Designing a minibinder against a cupin domain protein from Mycobacteroides abscessus

Target sequence: MLDSDATGGAVSVLSVYLPQGANGAAPHLHTRSTELFYVVSGRLEILAGDRIEILEQGDTLLVPRLTPHAFGATGDSDVNVLTVLSPGVQRFDYFRLLDRIVHQQADISELQAAQETYDNHFVESEVWAHGRGLSALDAR

Starting binder, 86 residues: MEVEFEVGGKRIRIRIDENRKVTVTDLDDDDEDSSTMGAEGNLVPIKIDDLYIVVFLLPDFVQVEFWDEDGNQLAIYSFLKSDLLQ

Folding the sequences together gives this model.
């Protein structure tokens, strides 16, 4: 993981592993940042806007600001995906708040406010809920 | 409703009851140590041993984020809420 401080605010980098059929992040968007997805290995199912796409190893997808997105491993593959957020966010500062909260040194309401500060905006997507529900049924 | 994970070298069980209380259990601990926390809004921050967890109770999904004590994000998973509440 490469945090925003390490790049002077230019990017944040996260490596994500998902076992076969697992969902990663639920539908959300960023208001200030663009997010790049690069599939290191396996196969990724990704919501971008109102469409679901399949990304193979070596594929990339750029998700612009204000664009709903969510992702998961396909029902037949694990996936390793690299995500790059630009501009970056201060994930370590978010963790420091979480640490204070679980030690009763800060209030949980600060974590709710932090979702806004760290540009994490959940949205609903029937396309994604339906698509991943059908995939789960098929995997049974 | 419950889900089990392998994260940070541990086997973890997360149970969410009908009152939106979240119980996290370390299945690899001899005593099966656990921690319980109720939701404030849609958020449940909770810690077990050196594993930091945030549960988001969203309309369609439950999202679970895992962090280690060094501040590294270990994993993000989400699950259809209908599957967890059955």
């Amino acid at each position: 993981m490469l945090d925003s401080d390490a790049t002077g605010g230019a990017v944040s980098v996260l490596s994500v592993y998902l076992p076969q059929g697992a969902n990663g992040a639920a539908p959300h968007l960023h208001t200030r940042s663009t997010e790049l997805f690069y599939v290191v290995s396996g196969r990724l199912e990704i919501l971008a806007g109102d469409r679901i796409e399949i990304l193979e190893q070596g594929d990339t997808l750029l998700v612009p600001r204000l664009t709903p997105h969510a992702f998961g491993a396909t029902g037949d593959s694990d996936v390793n995906v690299l995500t790059v957020l630009s501009p970056g966010v201060q994930r370590f500062d978010y963790f420091r708040l979480l640490d204070r909260i679980v030690h009763q040194q800060a209030d949980i309401s600060e974590l709710q406010a932090a979702q806004e500060t760290y540009d994490n905006h959940f949205v609903e997507s029937e396309v994604w809920a339906h698509g991943r529900g059908l995939s789960a049924l098929d995997a049974r | 409703m419950e889900v089990e994970f392998e994260v940070g070298g541990k086997r973890i069980r997360i149970r969410i009851d009908e009152n939106r209380k979240v119980t996290v259990t370390d299945l690899d601990d001899d005593d099966e140590d656990s921690s319980t926390m109720g939701a404030e809004g849609n958020l449940v921050p909770i810690k077990i041993d050196d594993l930091y967890i945030v549960v988001f109770l969203l309309p369609d999904f439950v999202q679970v984020e895992f962090w280690d004590e060094d501040g590294n994000q270990l994993a993000i998973y989400s699950f259809l809420k209908s599957d967890l509440l059955q």

The site combined a helical face of the target, including F95, L98, V102, I108 and Q112, with loops around N23 to P27 and F122. The binder met it mainly with strands 5 to 8. All structures and outcomes here are computed, and none was measured in an experiment. Swaps always name binder residues, and each design was compared with the current lead, initially the starting binder.

1. Y52W+F56Y+W67F changed three aromatic strand residues. Y52 had hydrogen-bonded to target D99 and packed against F95, L98, V102 and H103; F56 lay on Q115 and F122, and W67 on Y94, F95 and L98. Predicted binding was reduced. Y56 added hydrogen bonds to target Y94 and Q115, but W52 lost the D99 bond and H103, and F67 kept only Y94. Poorer coverage of the helix probably outweighed the gains.

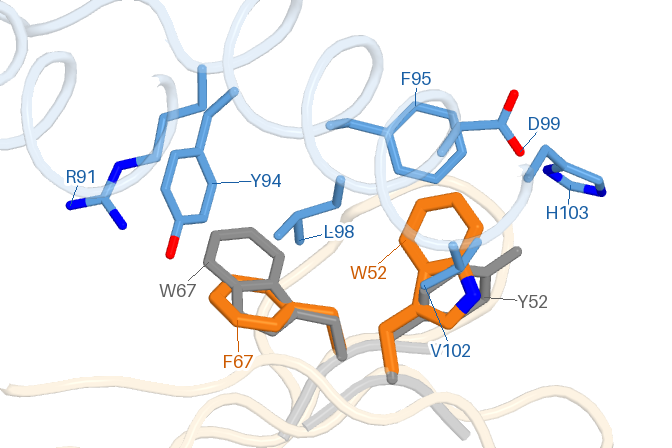
Y52W+W67F near target Y94, F95, L98 and D99, with old side chains gray, new ones orange and target residues blue. In every panel, a dashed line is a polar contact in that particular model; some don't hold up in repeat predictions, and the text doesn't count them.

2. F79H altered a strand 8 residue that only grazed target N23. It came out ahead in the prediction and became the current lead. Histidine made the same marginal contact, so the interface does not explain the gain.

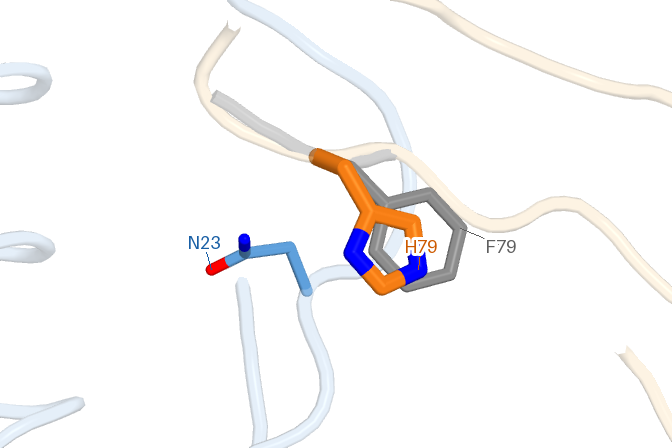
F79H beside target N23.

3. G38P+G41F+F61W replaced two loop glycines with little or no target contact, and a strand 7 ring resting on target A26, P27, W128 and A129. Predicted binding improved, and all three swaps were carried forward. P38 packed against target I108, F41 covered I108, S109 and Q112, and W61 extended to N23. Binder L43 and V44 also reached I108. More buried nonpolar surface and a stiffer loop are plausible reasons, though no swap was tested alone.

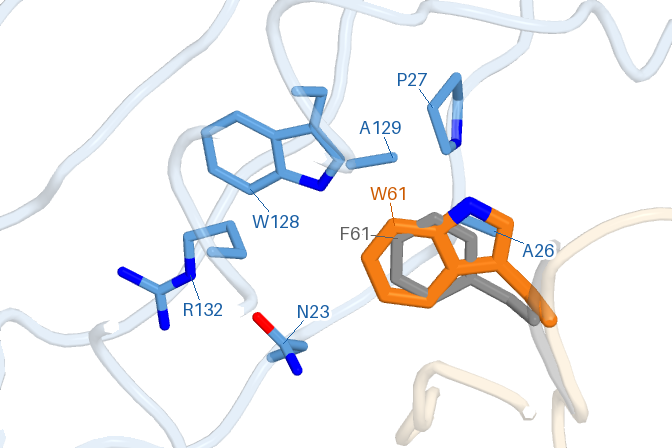
F61W among target N23, A26, P27, W128 and A129.

4. K47R+I76A+Y77M changed K47, which lay against target V102 and H103, and two strand 8 residues: I76 on target A25, and Y77 on L18, P19 and A22. The design ranked far lower. R47 and A76 barely reached the target, and M77 held only L18. Lost packing in both regions was the likely cost.

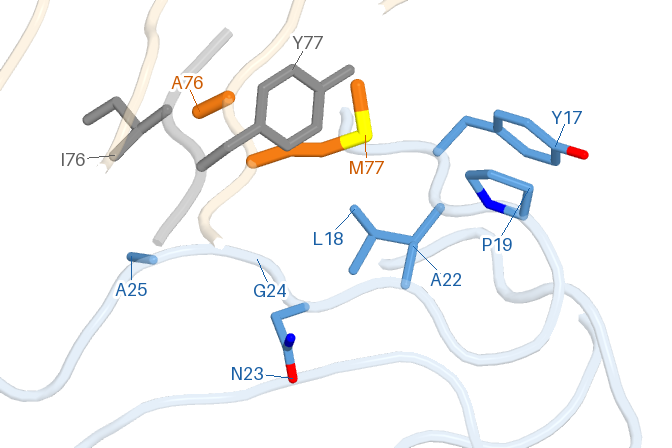
Y77M+I76A near target L18, P19, A22 and A25.

5. P45F+F56D+E69L replaced strand 5's P45, seated on target L98, I108 and L111; F56, on Q115 and F122; and a loop glutamate skimming F95. Predicted binding was sharply reduced. The binder shifted, carrying F45 to target F92, F95, R96 and D99, while D56 scarcely touched F122 and L69 found no steady partner. Crowding at 45 and the missing ring at 56 may both have contributed.

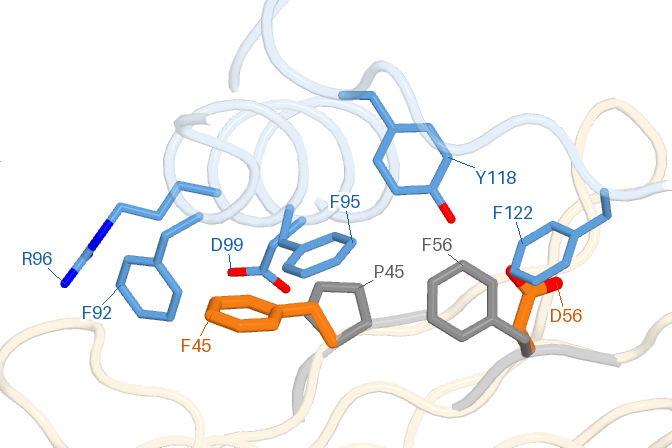
P45F+F56D with target F92, F95, D99 and F122, the old binder overlaid on the new pose.

6. D68N removed a charge from a loop residue at the fringe of target F95. Predicted binding was unchanged, and the lead stayed. Asparagine was just as peripheral, suggesting that this charge mattered little.

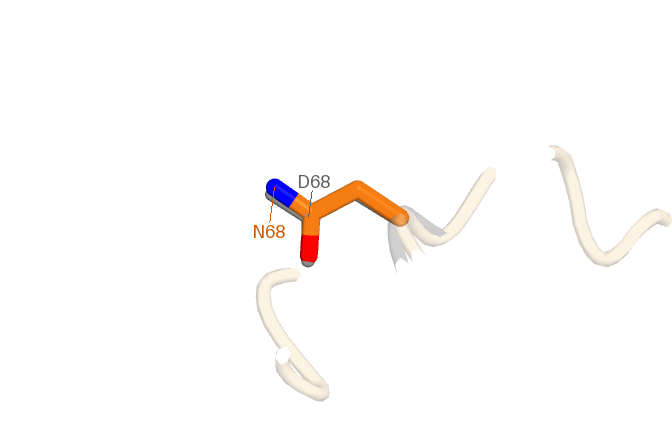
D68N, with no target residue near enough to draw.

7. Y52R+S78W+L80M changed the tyrosine bonded to target D99, a leucine on A129, and S78, which paired with the backbone of N23 and G24 and packed against A26. It came out far behind in the prediction. No reliable pose emerged, so new contacts could not be read. Tryptophan may not fit where strand 8 runs so close to the target, but the other swaps could also be responsible.

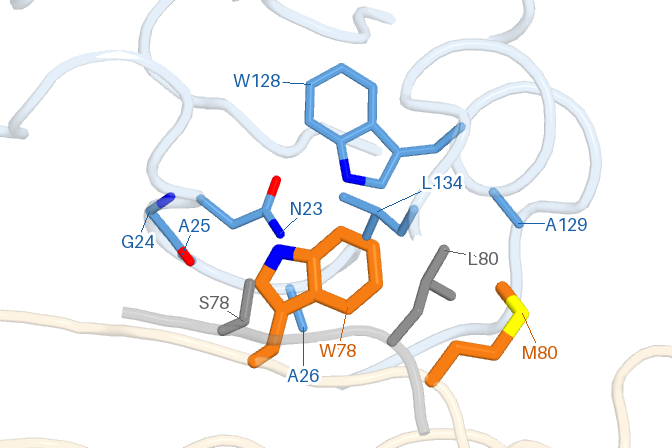
S78W+L80M near target N23, G24, A26 and A129.

8. P45K put a charged side chain where proline had met target L98, I108 and L111. The swap was expected to hurt binding. Lysine reached L98, I101, V102 and I108 but left L111, and binder K47 lost target H103. A long, charged residue probably suited this hydrophobic patch poorly.

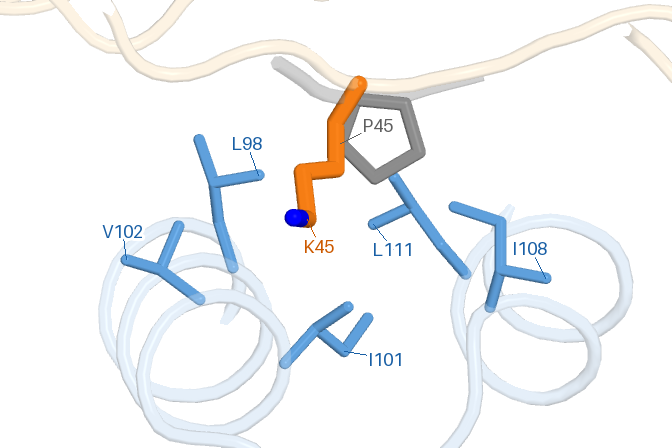
P45K among target L98, I101, V102, I108 and L111.

9. F41Q+Y52G+Y77L removed three rings: F41 from target I108, S109 and Q112, Y52 from the helix around D99, and Y77 from L18, P19 and A22. Predicted binding fell steeply. Each replacement made only glancing contact, and binder N42 lost its hydrogen bonds to target Q112. A new salt bridge from binder K47 to target D99 apparently could not offset so much lost packing.

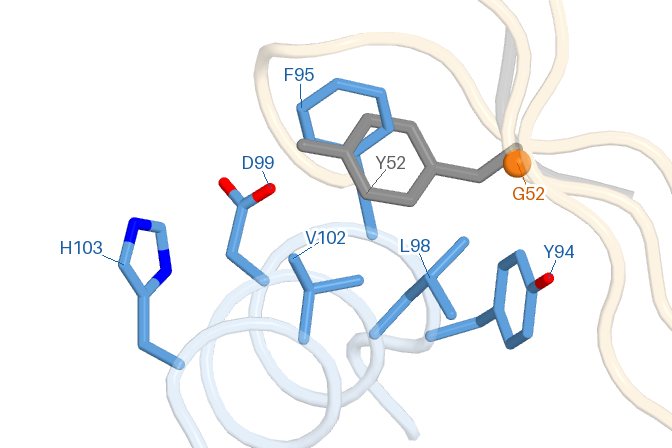
Y52G facing target F95, L98, D99, V102 and H103.

10. D70G removed a loop side chain that brushed target F92 and F95. The design ranked level with the current lead, which was kept. Glycine stayed similarly distant, so the aspartate seemed to contribute little.

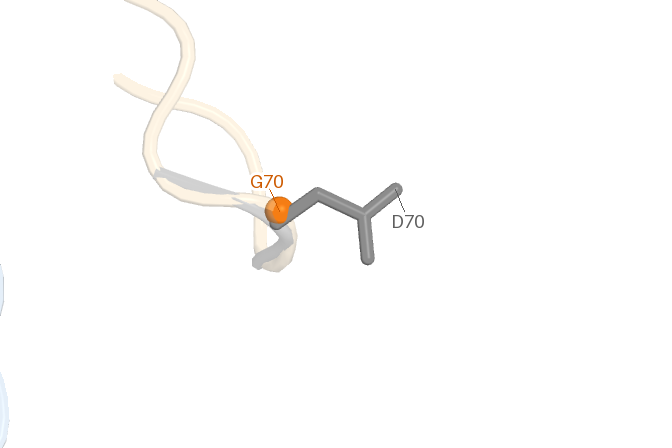
D70G, with no target residue within drawing range.

11. D70I placed a branched hydrocarbon at the same position beside target F92 and F95. Predicted binding was again unchanged, as was the lead. Isoleucine only brushed those rings, probably sitting too far away to benefit from being nonpolar.

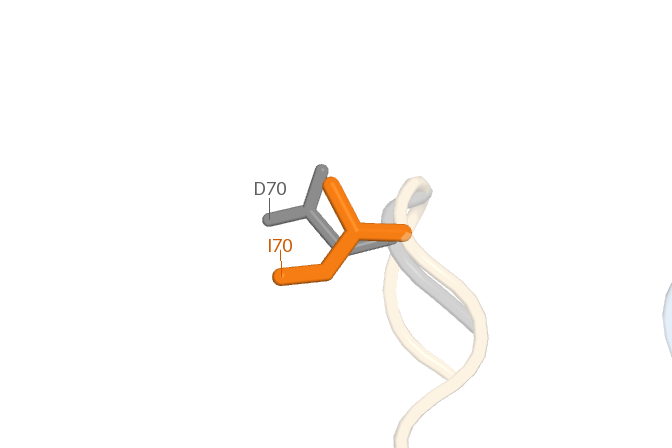
D70I, with no target residue close enough to show.

12. P45A trimmed the proline on target L98, I108 and L111. It came out even in the prediction, and proline was retained. Alanine touched the patch only lightly, and binder V44 lost target I108. Together with the lysine result, this suggested that being small and nonpolar mattered more here than the proline ring itself.

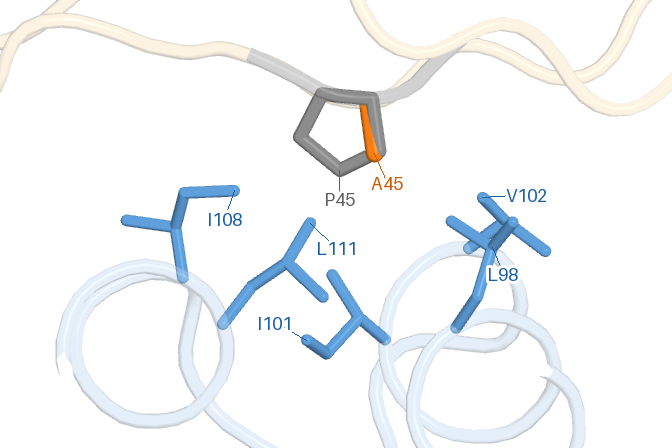
P45A near target L98, I108 and L111.

13. K47R+V54H+L80I changed the strand residues lying on target V102 and H103, on L98 and L111, and on A129, respectively. The design ranked much lower. The pose moved: R47 kept only H103, H54 only L98, and binder N42 lost its bonds to target Q112, while I80 stayed on A129. A polar ring against leucines may have been disruptive, although K47R was also shared with design 4.

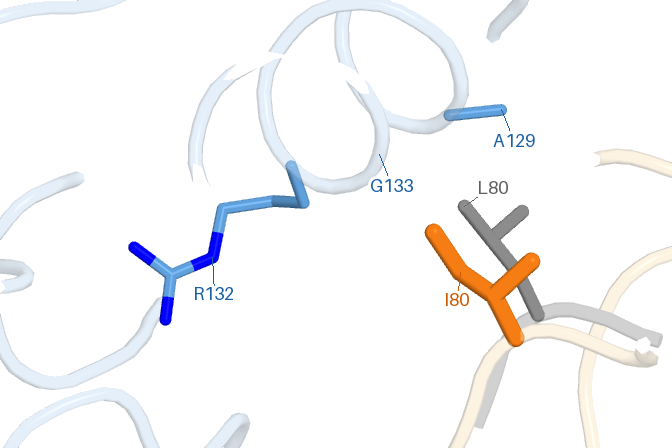
L80I beside target A129, R132 and G133.

14. L58S+G71Q+N72S changed three loop residues: L58 packed against target F122, G71 skimmed F92 and F95, and N72 had no steady partner. Predicted binding was reduced. Q71 gained packing on F92 and F95, S58 still met F122, and S72 remained free, but binder V54 lost target L111. Serine's smaller nonpolar surface or the loss of a flexible glycine could be responsible; the contacts did not settle it.

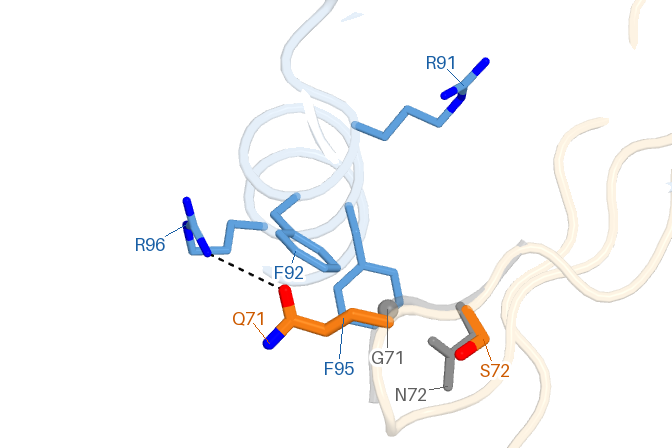
G71Q+N72S near target R91, F92, F95 and R96.

15. N42W enlarged a loop residue that hydrogen-bonded to target Q112, partly through backbone. Predicted binding held steady, and the lead was not replaced. Tryptophan kept the bonding and packed against Q112, Q115 and F122, while binder L43 lost target I108. The gain and loss may have cancelled.

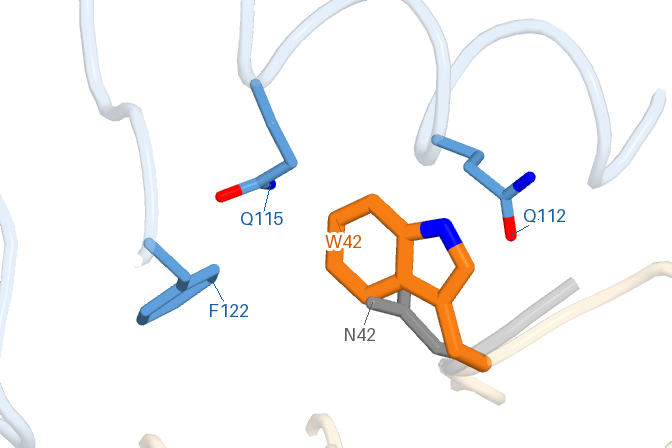
N42W with target Q112, Q115 and F122.

16. N42G+Y52W+Q63L replaced three hydrogen-bonding residues, whose target partners were Q112, D99 and the A26 backbone, respectively. The design finished well behind in the prediction. Those bonds all disappeared, W52 lost target F95 and H103, and binder F41 came away from its patch. L63 still packed against target F122. The polar contacts had probably helped hold the surrounding packing in place.

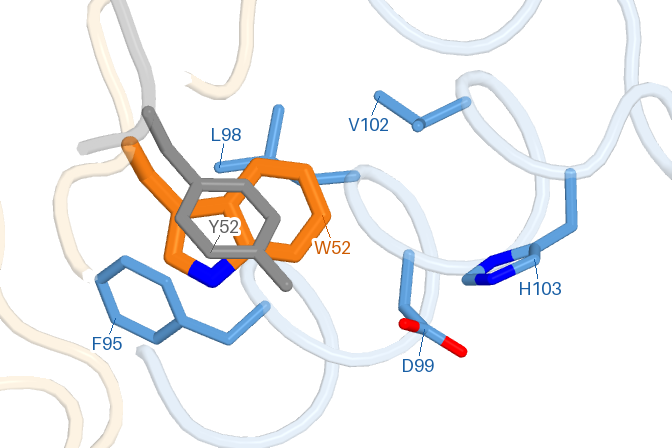
Y52W against target F95, L98, D99, V102 and H103.

17. I76L reshaped the strand 8 side chain on target A25. It ranked about the same, so isoleucine stayed. Leucine kept the contact, suggesting that either branching pattern could cover this small nonpolar spot.

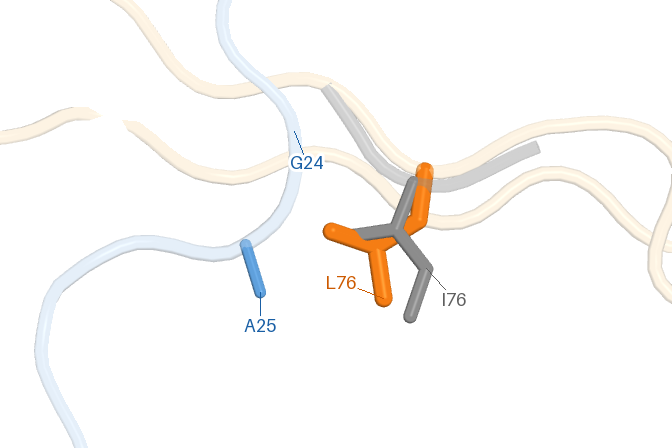
I76L beside target G24 and A25.

18. P38F+Y52M+E69W changed the proline on target I108, the tyrosine bonded to D99 and the glutamate near F95. The combination was expected to hurt binding. The binder moved, placing F38 on target V102, W69 on F92, and M52 on F92, F95, R96 and D99 without the hydrogen bond. Binder F41 and N42 lost their hold on target Q112, and the new hydrophobic contacts apparently did not compensate.

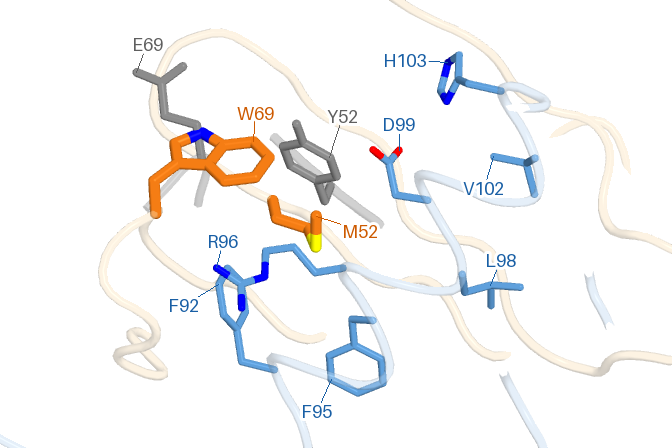
Y52M+E69W near target F92, F95, R96 and D99.

The best overall was design 3, which carried G38P+G41F+F61W+F79H. It ranked far above the starting binder, with a confidently predicted interface.

Final sequence: MEVEFEVGGKRIRIRIDENRKVTVTDLDDDDEDSSTMPAEFNLVPIKIDDLYIVVFLLPDWVQVEFWDEDGNQLAIYSHLKSDLLQ

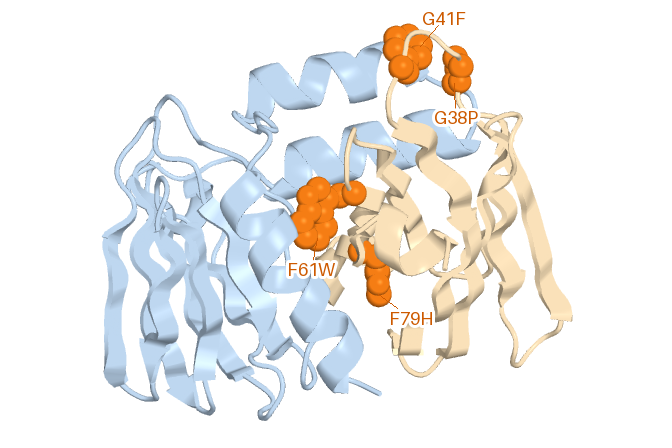
The final complex, with the target pale blue, the binder pale orange and side chains that differ from the start shown as orange spheres.

The predictions favored broad nonpolar coverage of the target's helices: binder P38, F41 and L43 around target I108, a small nonpolar residue at 45, and V54 and W67 over target L98. The best design also placed binder rings F56 on target F122, W61 between P27 and W128, and Y77 on L18 and P19. Position 76 accepted isoleucine or leucine. H79 was favored for reasons the contacts left open.

The polar contacts to preserve were binder Y52 to target D99, position 42 to Q112, Q63 to the A26 backbone, and the small S78 paired with N23 and G24. Every design that replaced Y52 or K47 ranked lower, though always with other swaps present. The predictions argued against lysine at 45 and, less directly, against bulk at 45 or 78 and stripping aromatic rings from the interface. Single swaps at binder 68 and 70 made no appreciable difference.